Tuning a nanobody against a Sunxiuqinia elliptica protein-tyrosine-phosphatase

The surface this nanobody covers on the protein-tyrosine-phosphatase of Sunxiuqinia elliptica is mostly helical, with a few loop residues alongside. It mixes aromatic and aliphatic side chains with polar and charged ones. All structures and effects on binding described here are computed rather than measured.

Target sequence: MTILFICRGGRSCKSIMAKEILQAMDPKLAVTATGLEPLTEVLPLAQQAMEEVKLNLHQDNFTPLAEASQKSYTFLITLSENTREAYRQLSLHYEHKLHLSFSNPEQPKHSFASPIEAYRHLRDDIYSELFYFYQHILTKKAAE

Starting nanobody sequence: EVQLVESGGGLVQAGGSLRLSCVASGITISNKALAWYRQPPGNERDWVATILAALTLYADSVKGRFTVSRDNAKNTLYLQMNSLEPEDTATYYCWDVPNDIWGQGTLVTVSS

Predicted starting complex, target first:
């Protein structure tokens, strides 16, 4: 069971956040995190939000797209609206494609009391969606 | 041999509280993904709550009433259930998420 998460990259840490949460949920899963663009940095607020719940972000958890494209995946999962269709221009090999859209915490659609709250909300949304994915999709696929 | 053993179930009146325990042996539960499920009489198991590291997640039907927690020193997962309703009547199971290991269950009956 191999999973590829794709976000925009650049300042977006969504794919490495998703990777860390899913691998913590089941360390046996082979999870790759990449982006349309190289990851430029791990934003301090994203790192703080993850560290508050005893998870860690490291730039080394991000795989460059060229390297990620050399593997085949059971699931390809796009994590933002700008990746929903853009993946079609990439030479990726996968069995199933899913889309789990999450808001941009730097430009949130809702007001938050502080910037860190937008990142906490993103973290919690990713966790909720990935547990649903794990319990309803990954568990059933492994049983087949 | 990995085992999960639930306890703390029983009969309680509506509006009451119970605390369920799930004691693990053969594994260390620190930071692991662990979940509570429940099986109402004659129905399938329904998810109740999950804990992963310090993250918690709840089904809508129990949010605000139930609290999942763990004590790493005692290798024990807890479910604190408050404001119980007859619809909470079920056998409650703990689940070791990555290893797909279930406990034997503890019965909770909530009377009117």
């Amino acid at each position: 069971m191999t999973i590829l998460f794709i976000c925009r990259g650049g300042r977006s840490c969504k794919s490495i956040m998703a990777k860390e949460i899913l691998q913590a949920m089941d360390p046996k899963l082979a999870v790759t995190a990449t982006g349309l663009e190289p990851l430029t940095e791990v934003l301090p607020l994203a790192q703080q939000a993850m560290e508050e719940v005893k998870l860690n972000l490291h730039q080394d958890n991000f795989t460059p797209l060229a390297e990620a494209s050399q593997k085949s995946y059971t699931f390809l999962i796009t994590l933002s609206e700008n990746t929903r269709e853009a993946y079609r221009q990439l030479s990726l090999h996968y069995e199933h494609k899913l889309h789990l859209s999450f808001s941009n915490p730097e430009q949130p659609k809702h007001s938050f009391a502080s910037p860190i709250e937008a990142y906490r909300h993103l973290r919690d949304d990713i966790y909720s969606e990935l547990f649903y994915f794990y319990q309803h999709i990954l568990t059933k696929k492994a049983a087949e | 041999e990995v085992q999960l053993v639930e306890s703390g179930g029983g009969l309680v009146q509506a509006g009451g509280s119970l605390r369920l325990s799930c004691v693990a042996s053969g594994i260390t539960i620190s930071n692991k993904a662990l979940a509570w499920y429940r099986q109402p009489p004659g129905n399938e198991r329904d998810w109740v709550a999950t804990i992963l590291a310090a993250l918690t997640l709840y089904a809508d039907s129990v949010k605000g009433r139930f609290t999942v927690s763990r004590d790493n020193a005692k290798n024990t997962l807890y479910l604190q259930m408050n404001s119980l309703e007859p619809e909470d009547t079920a056998t409650y199971y703990c689940w070791d998420v990555p290893n797909d290991i279930w406990g034997q269950g503890t019965l909770v009956t909530v009377s009117s």

Residues are numbered sequentially along each chain, not by an antibody scheme. Each trial is built on and compared with the best design so far, called the parent.

Trial 1. Q: Binder Leu57, in CDR2, rests against target Tyr127, Ser128 and Phe131. Does L57W improve predicted binding, or is it a liability? A: It's predicted to be a major liability, and the parent stays. The variant has no reliable bound pose, possibly because tryptophan is too bulky to lie against this helix.

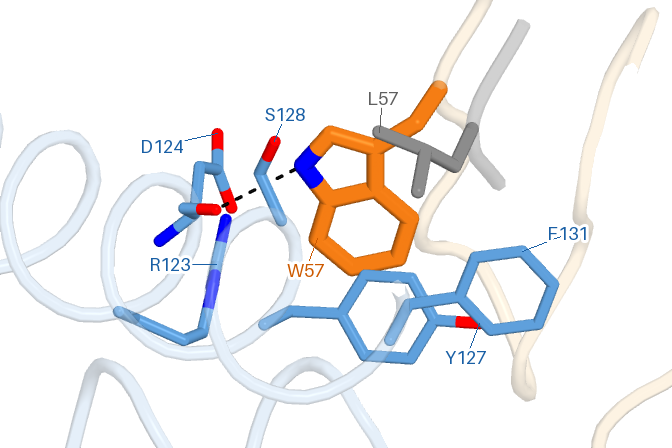
L57W near target Tyr127, Ser128 and Phe131, with the old side chain in gray, the new one in orange and target residues in blue. The close-ups each come from a single predicted structure, whose polar contacts are dashed; the discussion ignores those that don't recur across predictions.

Trial 2. Q: Binder Leu55, also in CDR2, nestles among target Val53, Arg123 and Tyr127. Does L55P weaken the modelled interaction? A: Yes, it is predicted to weaken it greatly. The binder can no longer be placed with confidence. Proline may give up leucine's nonpolar reach while also constraining the loop backbone.

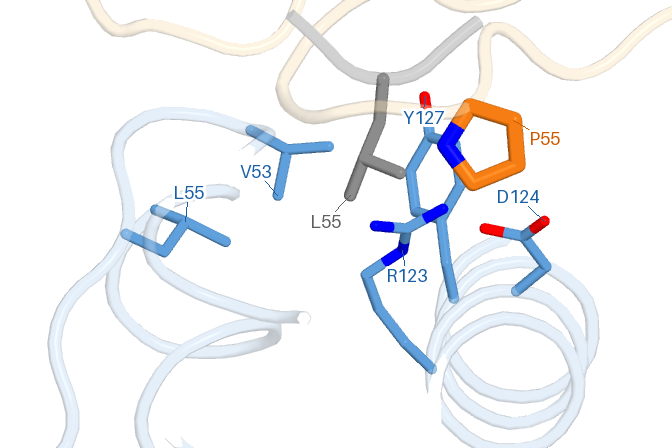
L55P laid onto the parent's pose, near target Val53, Arg123 and Tyr127.

Trial 3. Q: In CDR2, binder Ala53 grazes target Val53, Lys54 and Leu55, while binder Leu55 contacts target Val53, Arg123 and Tyr127. Is the interaction likely to be reinforced by A53V+L55R? A: No, it is predicted to be severely undermined. No dependable pose emerges, and this trial alone cannot say which change is responsible.

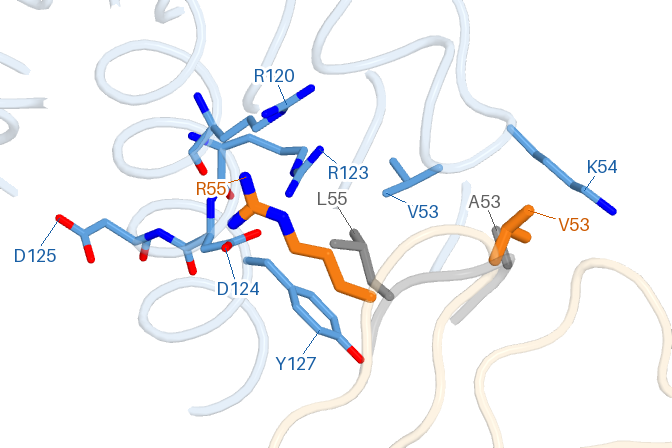
A53V+L55R laid onto the parent's pose, near target Val53, Lys54, Arg123 and Tyr127.

Trial 4. Q: Does L55R alone, replacing the binder leucine that meets target Val53, Arg123 and Tyr127, help or hurt predicted binding? A: It hurts predicted binding badly, even without A53V. The complex is again uncertain. A plausible reason is that arginine replaces a nonpolar contact with a positive charge close to target Arg123.

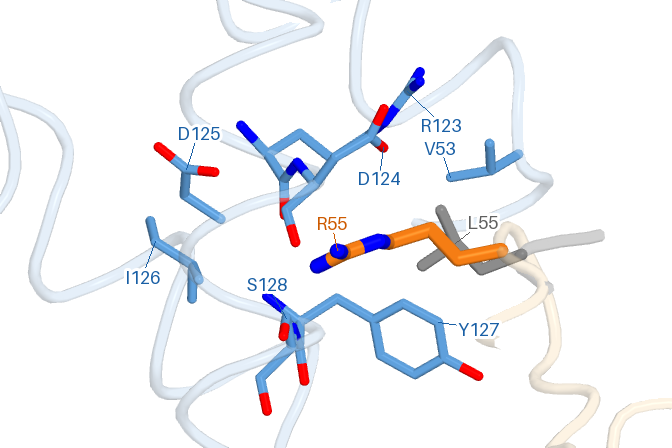
L55R laid onto the parent's pose, near target Val53, Arg123, Asp124 and Tyr127.

Trial 5. Q: L55F substitutes an aromatic ring for the same binder leucine, between target Val53, Arg123 and Tyr127. Does it weaken the computed interaction? A: Yes, the computed interaction is far weaker, with no trustworthy pose. Since phenylalanine is also hydrophobic, this spot probably depends on leucine's size and shape as well as its nonpolar character.

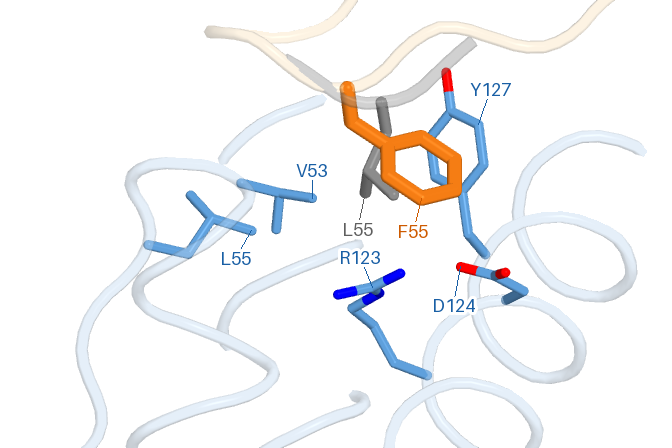
L55F beside target Val53, Arg123 and Tyr127.

Trial 6. Q: Binder Leu57 spans target Tyr127, Ser128 and Phe131. Is L57Q likely to reinforce the interaction? A: No, it is expected to undermine it. Gln57 touches target Ser128 and forms a hydrogen bond with it, but loses the packing against both aromatic rings. The polar bond apparently does not repay the lost hydrophobic contact.

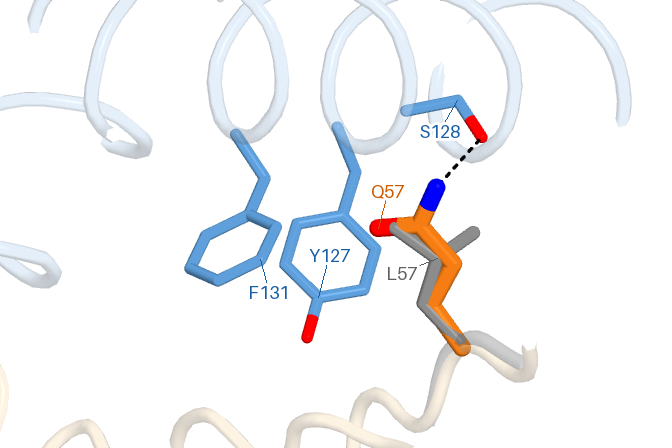
L57Q beside target Tyr127, Ser128 and Phe131.

Trial 7. Q: Binder Leu55 and Leu57 both touch target Tyr127, with the first also reaching target Val53 and Arg123, and the second Ser128 and Phe131. Does L55V+L57A improve predicted binding, or is it a liability? A: It's a large predicted liability, leaving the binder without a convincing pose. Shortening both side chains probably removes too much packing, though their separate effects are unknown.

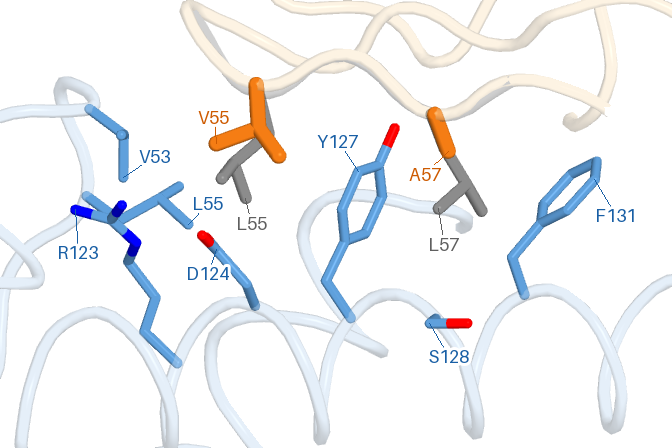
L55V+L57A laid onto the parent's pose, near target Val53, Arg123, Tyr127 and Phe131.

Trial 8. Q: Binder Trp95, in CDR3, only brushes target Phe131, Tyr134 and Thr139. Does W95K weaken the modelled interaction? A: No, the interaction is predicted to tighten, and this variant becomes the parent. Lys95 makes no consistent contact with the target, so the contacts do not explain the gain.

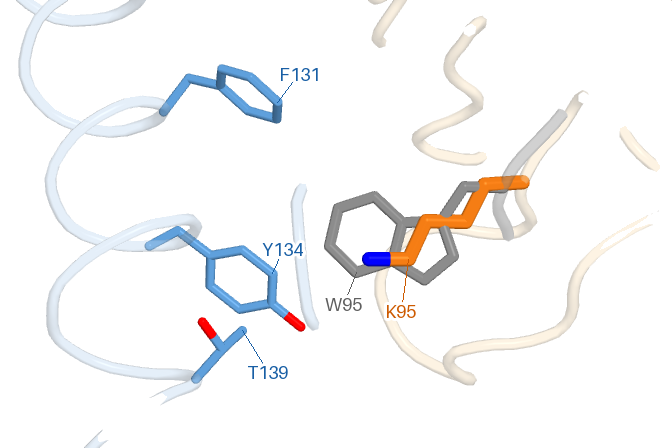
W95K near target Phe131, Tyr134 and Thr139.

Trial 9. Q: Binder Ile51, in CDR2, has only a glancing contact with target Tyr127. Is the interaction likely to be reinforced by I51F? A: No, it is predicted to be strongly undermined. Phe51 makes the same marginal contact, which leaves the loss unexplained. The larger ring might disturb how CDR2 presents the neighboring side chains.

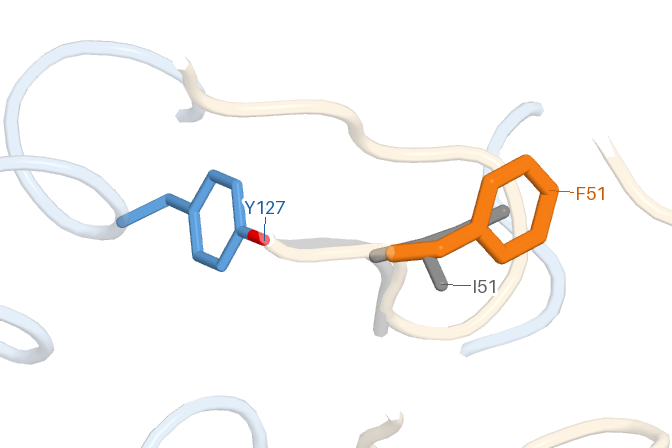
I51F near target Tyr127.

Trial 10. Q: In the current parent, binder Ala53 lies against target Leu55, and binder Asn99 in CDR3 just reaches target Lys28. Does A53L+N99D improve predicted binding, or is it a liability? A: It improves predicted binding, and both changes join W95K in the parent. Binder Leu53 contacts both Lys54 and Leu55 of the target, although binder Ala54 loses its backbone hydrogen bond with target Val53. Asp99 still only grazes target Lys28 in this model. Broader packing, charge attraction or both could account for the gain.

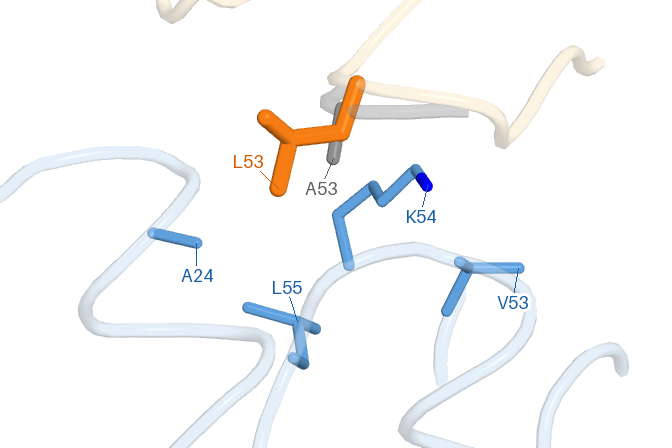
A53L beside target Val53, Lys54 and Leu55.

Trial 11. Q: Binder Leu57 still sits against target Tyr127, Ser128 and Phe131. Does L57Q weaken the modelled interaction in this new parent? A: Yes, it is again predicted to weaken it. Gln57 keeps only the contact with target Ser128, this time without a hydrogen bond. The same result in two parents suggests that leucine's contact with the aromatic rings matters.

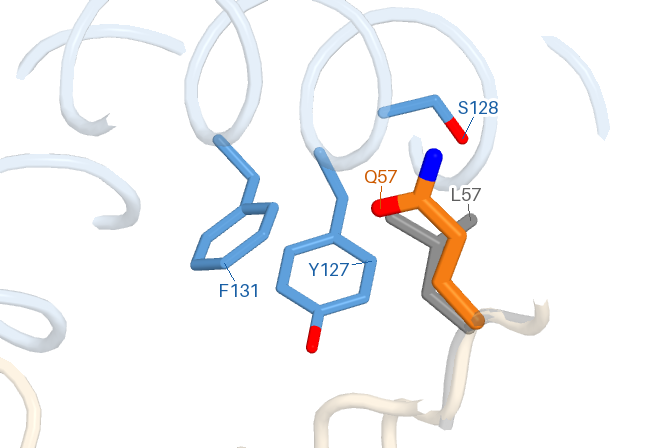
L57Q near target Tyr127, Ser128 and Phe131.

Trial 12. Q: Binder Asn31 in CDR1 skims target Ala24, and binder Thr50 in CDR2 presses against target Phe131. Is N31F+T50Y likely to reinforce the interaction? A: No, the predicted interaction is far poorer, and no reliable pose is found. Tyrosine may crowd target Phe131, but the phenylalanine at binder position 31 could also be responsible.

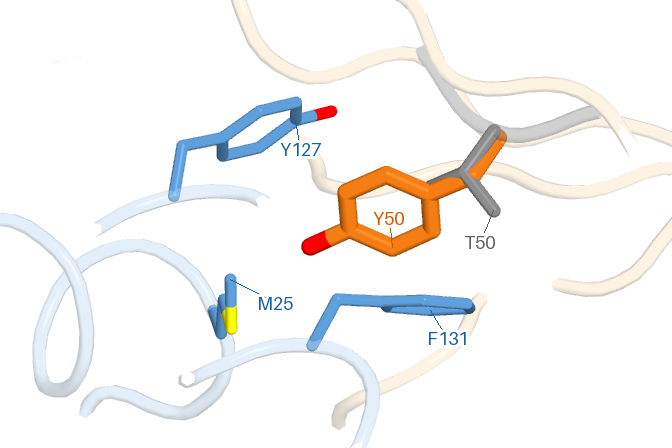
T50Y near target Met25, Tyr127 and Phe131.

Trial 13. Q: Binder Thr56, between two CDR2 leucines, makes only faint contact with target Tyr127. Is T56Y an asset or a liability for predicted binding? A: It's predicted to be an asset, and it is carried forward. Tyr56 also hardly touches target Tyr127, so direct contact does not account for the gain. The ring may instead help support the loop's shape.

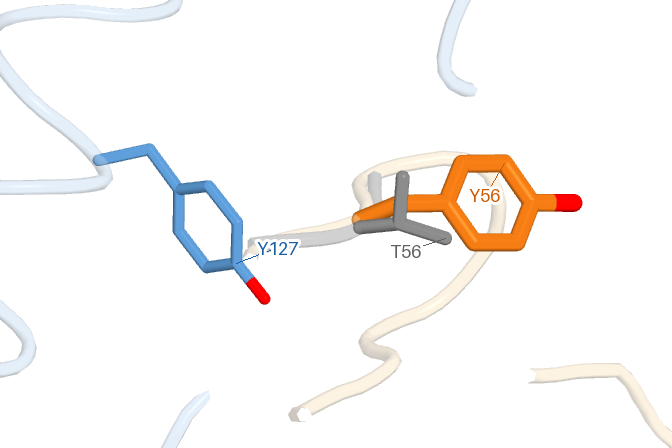
T56Y near target Tyr127.

Trial 14. Q: Binder Leu53 leans on the target loop at Lys54 and Leu55. Does L53G weaken the computed interaction? A: Yes, it is predicted to weaken it sharply, and the binder's placement becomes uncertain. Glycine removes the side chain and adds backbone flexibility, so it probably costs both packing and order in CDR2.

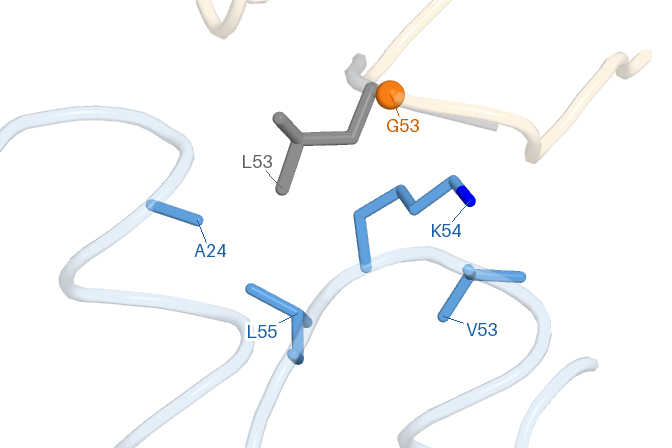
L53G beside target Val53, Lys54 and Leu55.

Trial 15. Q: Binder Tyr56 lightly brushes target Tyr127. Is the interaction likely to be reinforced by Y56F? A: No, it is predicted to stay about as it is, and the parent keeps tyrosine. Phe56 makes the same faint contact. The hydroxyl seems dispensable, which suggests that the advantage over threonine comes from the ring both residues share.

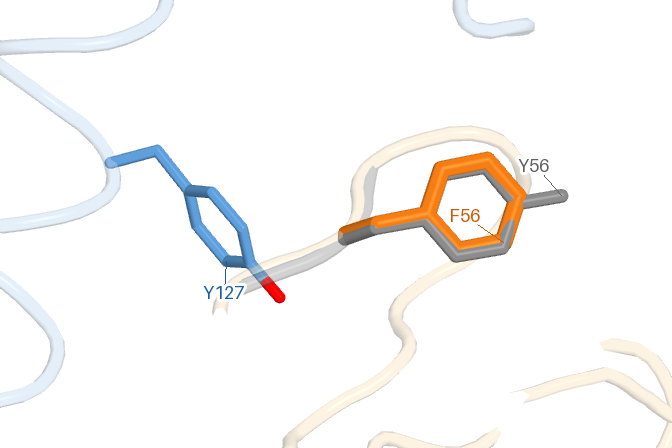
Y56F near target Tyr127.

Trial 16. Q: Binder Leu52 in CDR2 bridges target Ala24, Met25 and Tyr127, while binder Leu57 covers target Tyr127, Ser128 and Phe131. Does L52V+L57F improve predicted binding, or is it a liability? A: It's a severe predicted liability, with no credible bound pose. Valine may leave a gap and phenylalanine may crowd the helix, but the trial cannot separate these effects.

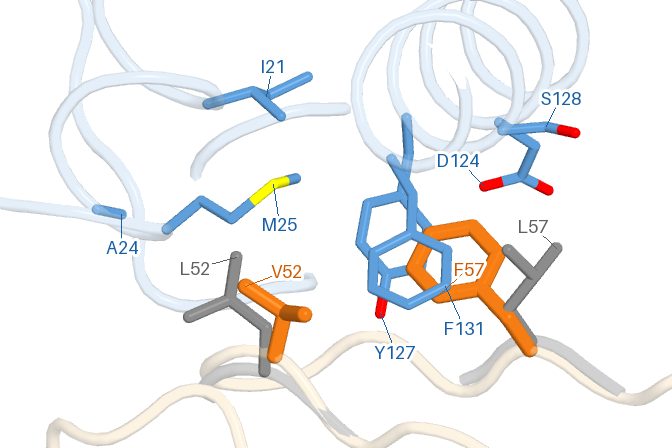
L52V+L57F laid onto the parent's pose, near target Ala24, Met25, Tyr127 and Phe131.

Trial 17. Q: Binder Val97, in CDR3, rests on target Tyr134. Does V97Y weaken the modelled interaction? A: Yes, the modelled interaction is much weaker. Tyr97 contacts target Phe131, Tyr134 and Gln135 and forms a hydrogen bond with Gln135, but binder Pro98 loses its contact with target Asp26. Making room for the ring may shift CDR3 at a cost that outweighs the new contacts.

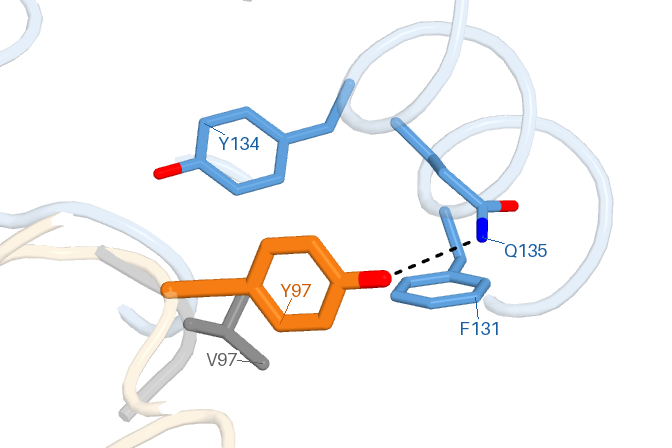
V97Y beside target Phe131, Tyr134 and Gln135.

Trial 18. Q: Binder Leu52 is tucked against target Ala24, Met25 and Tyr127. Is L52M likely to reinforce the interaction? A: No, it is expected to undermine it, and leucine stays. Met52 keeps those contacts and also reaches target Ile21, so lost contacts are not the explanation. Its more flexible side chain may be costlier to hold in place.

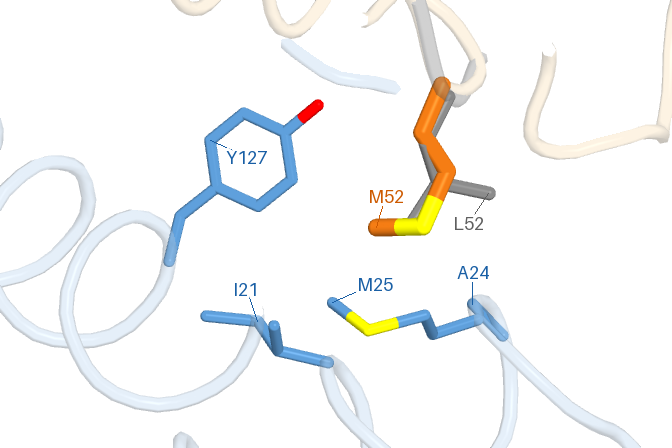
L52M beside target Ile21, Ala24, Met25 and Tyr127.

The best design overall comes from trial 13 and carries A53L+T56Y+W95K+N99D. It is predicted to bind far better than the starting nanobody, and its interface is modelled with confidence. In this model, binder Asp99 forms a salt bridge with target Lys28.

Final nanobody sequence: EVQLVESGGGLVQAGGSLRLSCVASGITISNKALAWYRQPPGNERDWVATILLALYLYADSVKGRFTVSRDNAKNTLYLQMNSLEPEDTATYYCKDVPDDIWGQGTLVTVSS

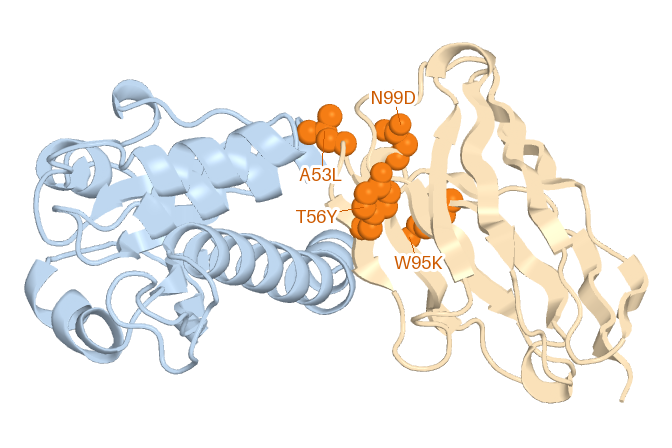
The whole final complex, with the target in pale blue, the binder in pale orange and side chains that differ from the start as orange spheres.

What does this target want from a binder? The predictions favor a CDR2 that sets leucines at binder positions 52, 55 and 57 around target Tyr127. Leu52 also reaches target Ala24 and Met25, binder Leu55 meets target Val53 and Arg123, and Leu57 covers target Ser128 and Phe131. Every variant that replaces one of these leucines has poorer predicted binding, even when the replacement is hydrophobic.

Around that core, the favored design keeps binder Ala33 against target Met25, binder Trp47 and Thr50 against target Phe131, and a hydrogen bond from binder Tyr37 to target Gln135. In CDR3, the compact Val97 sits on target Tyr134, while Pro98 touches target Asp26 and makes a backbone hydrogen bond to target Lys28.

The predicted gains come from positions that start with little target contact. They favor an aromatic ring at binder position 56, lysine over tryptophan at 95, and, as a pair, leucine at 53 with aspartate at 99. The predictions argue against glycine at 53, phenylalanine at 51, tyrosine at 97 and the combination N31F+T50Y. They also favor preserving the existing nonpolar fit over simply adding contacts, since L57Q, V97Y and L52M can each make a new contact and still lower predicted binding.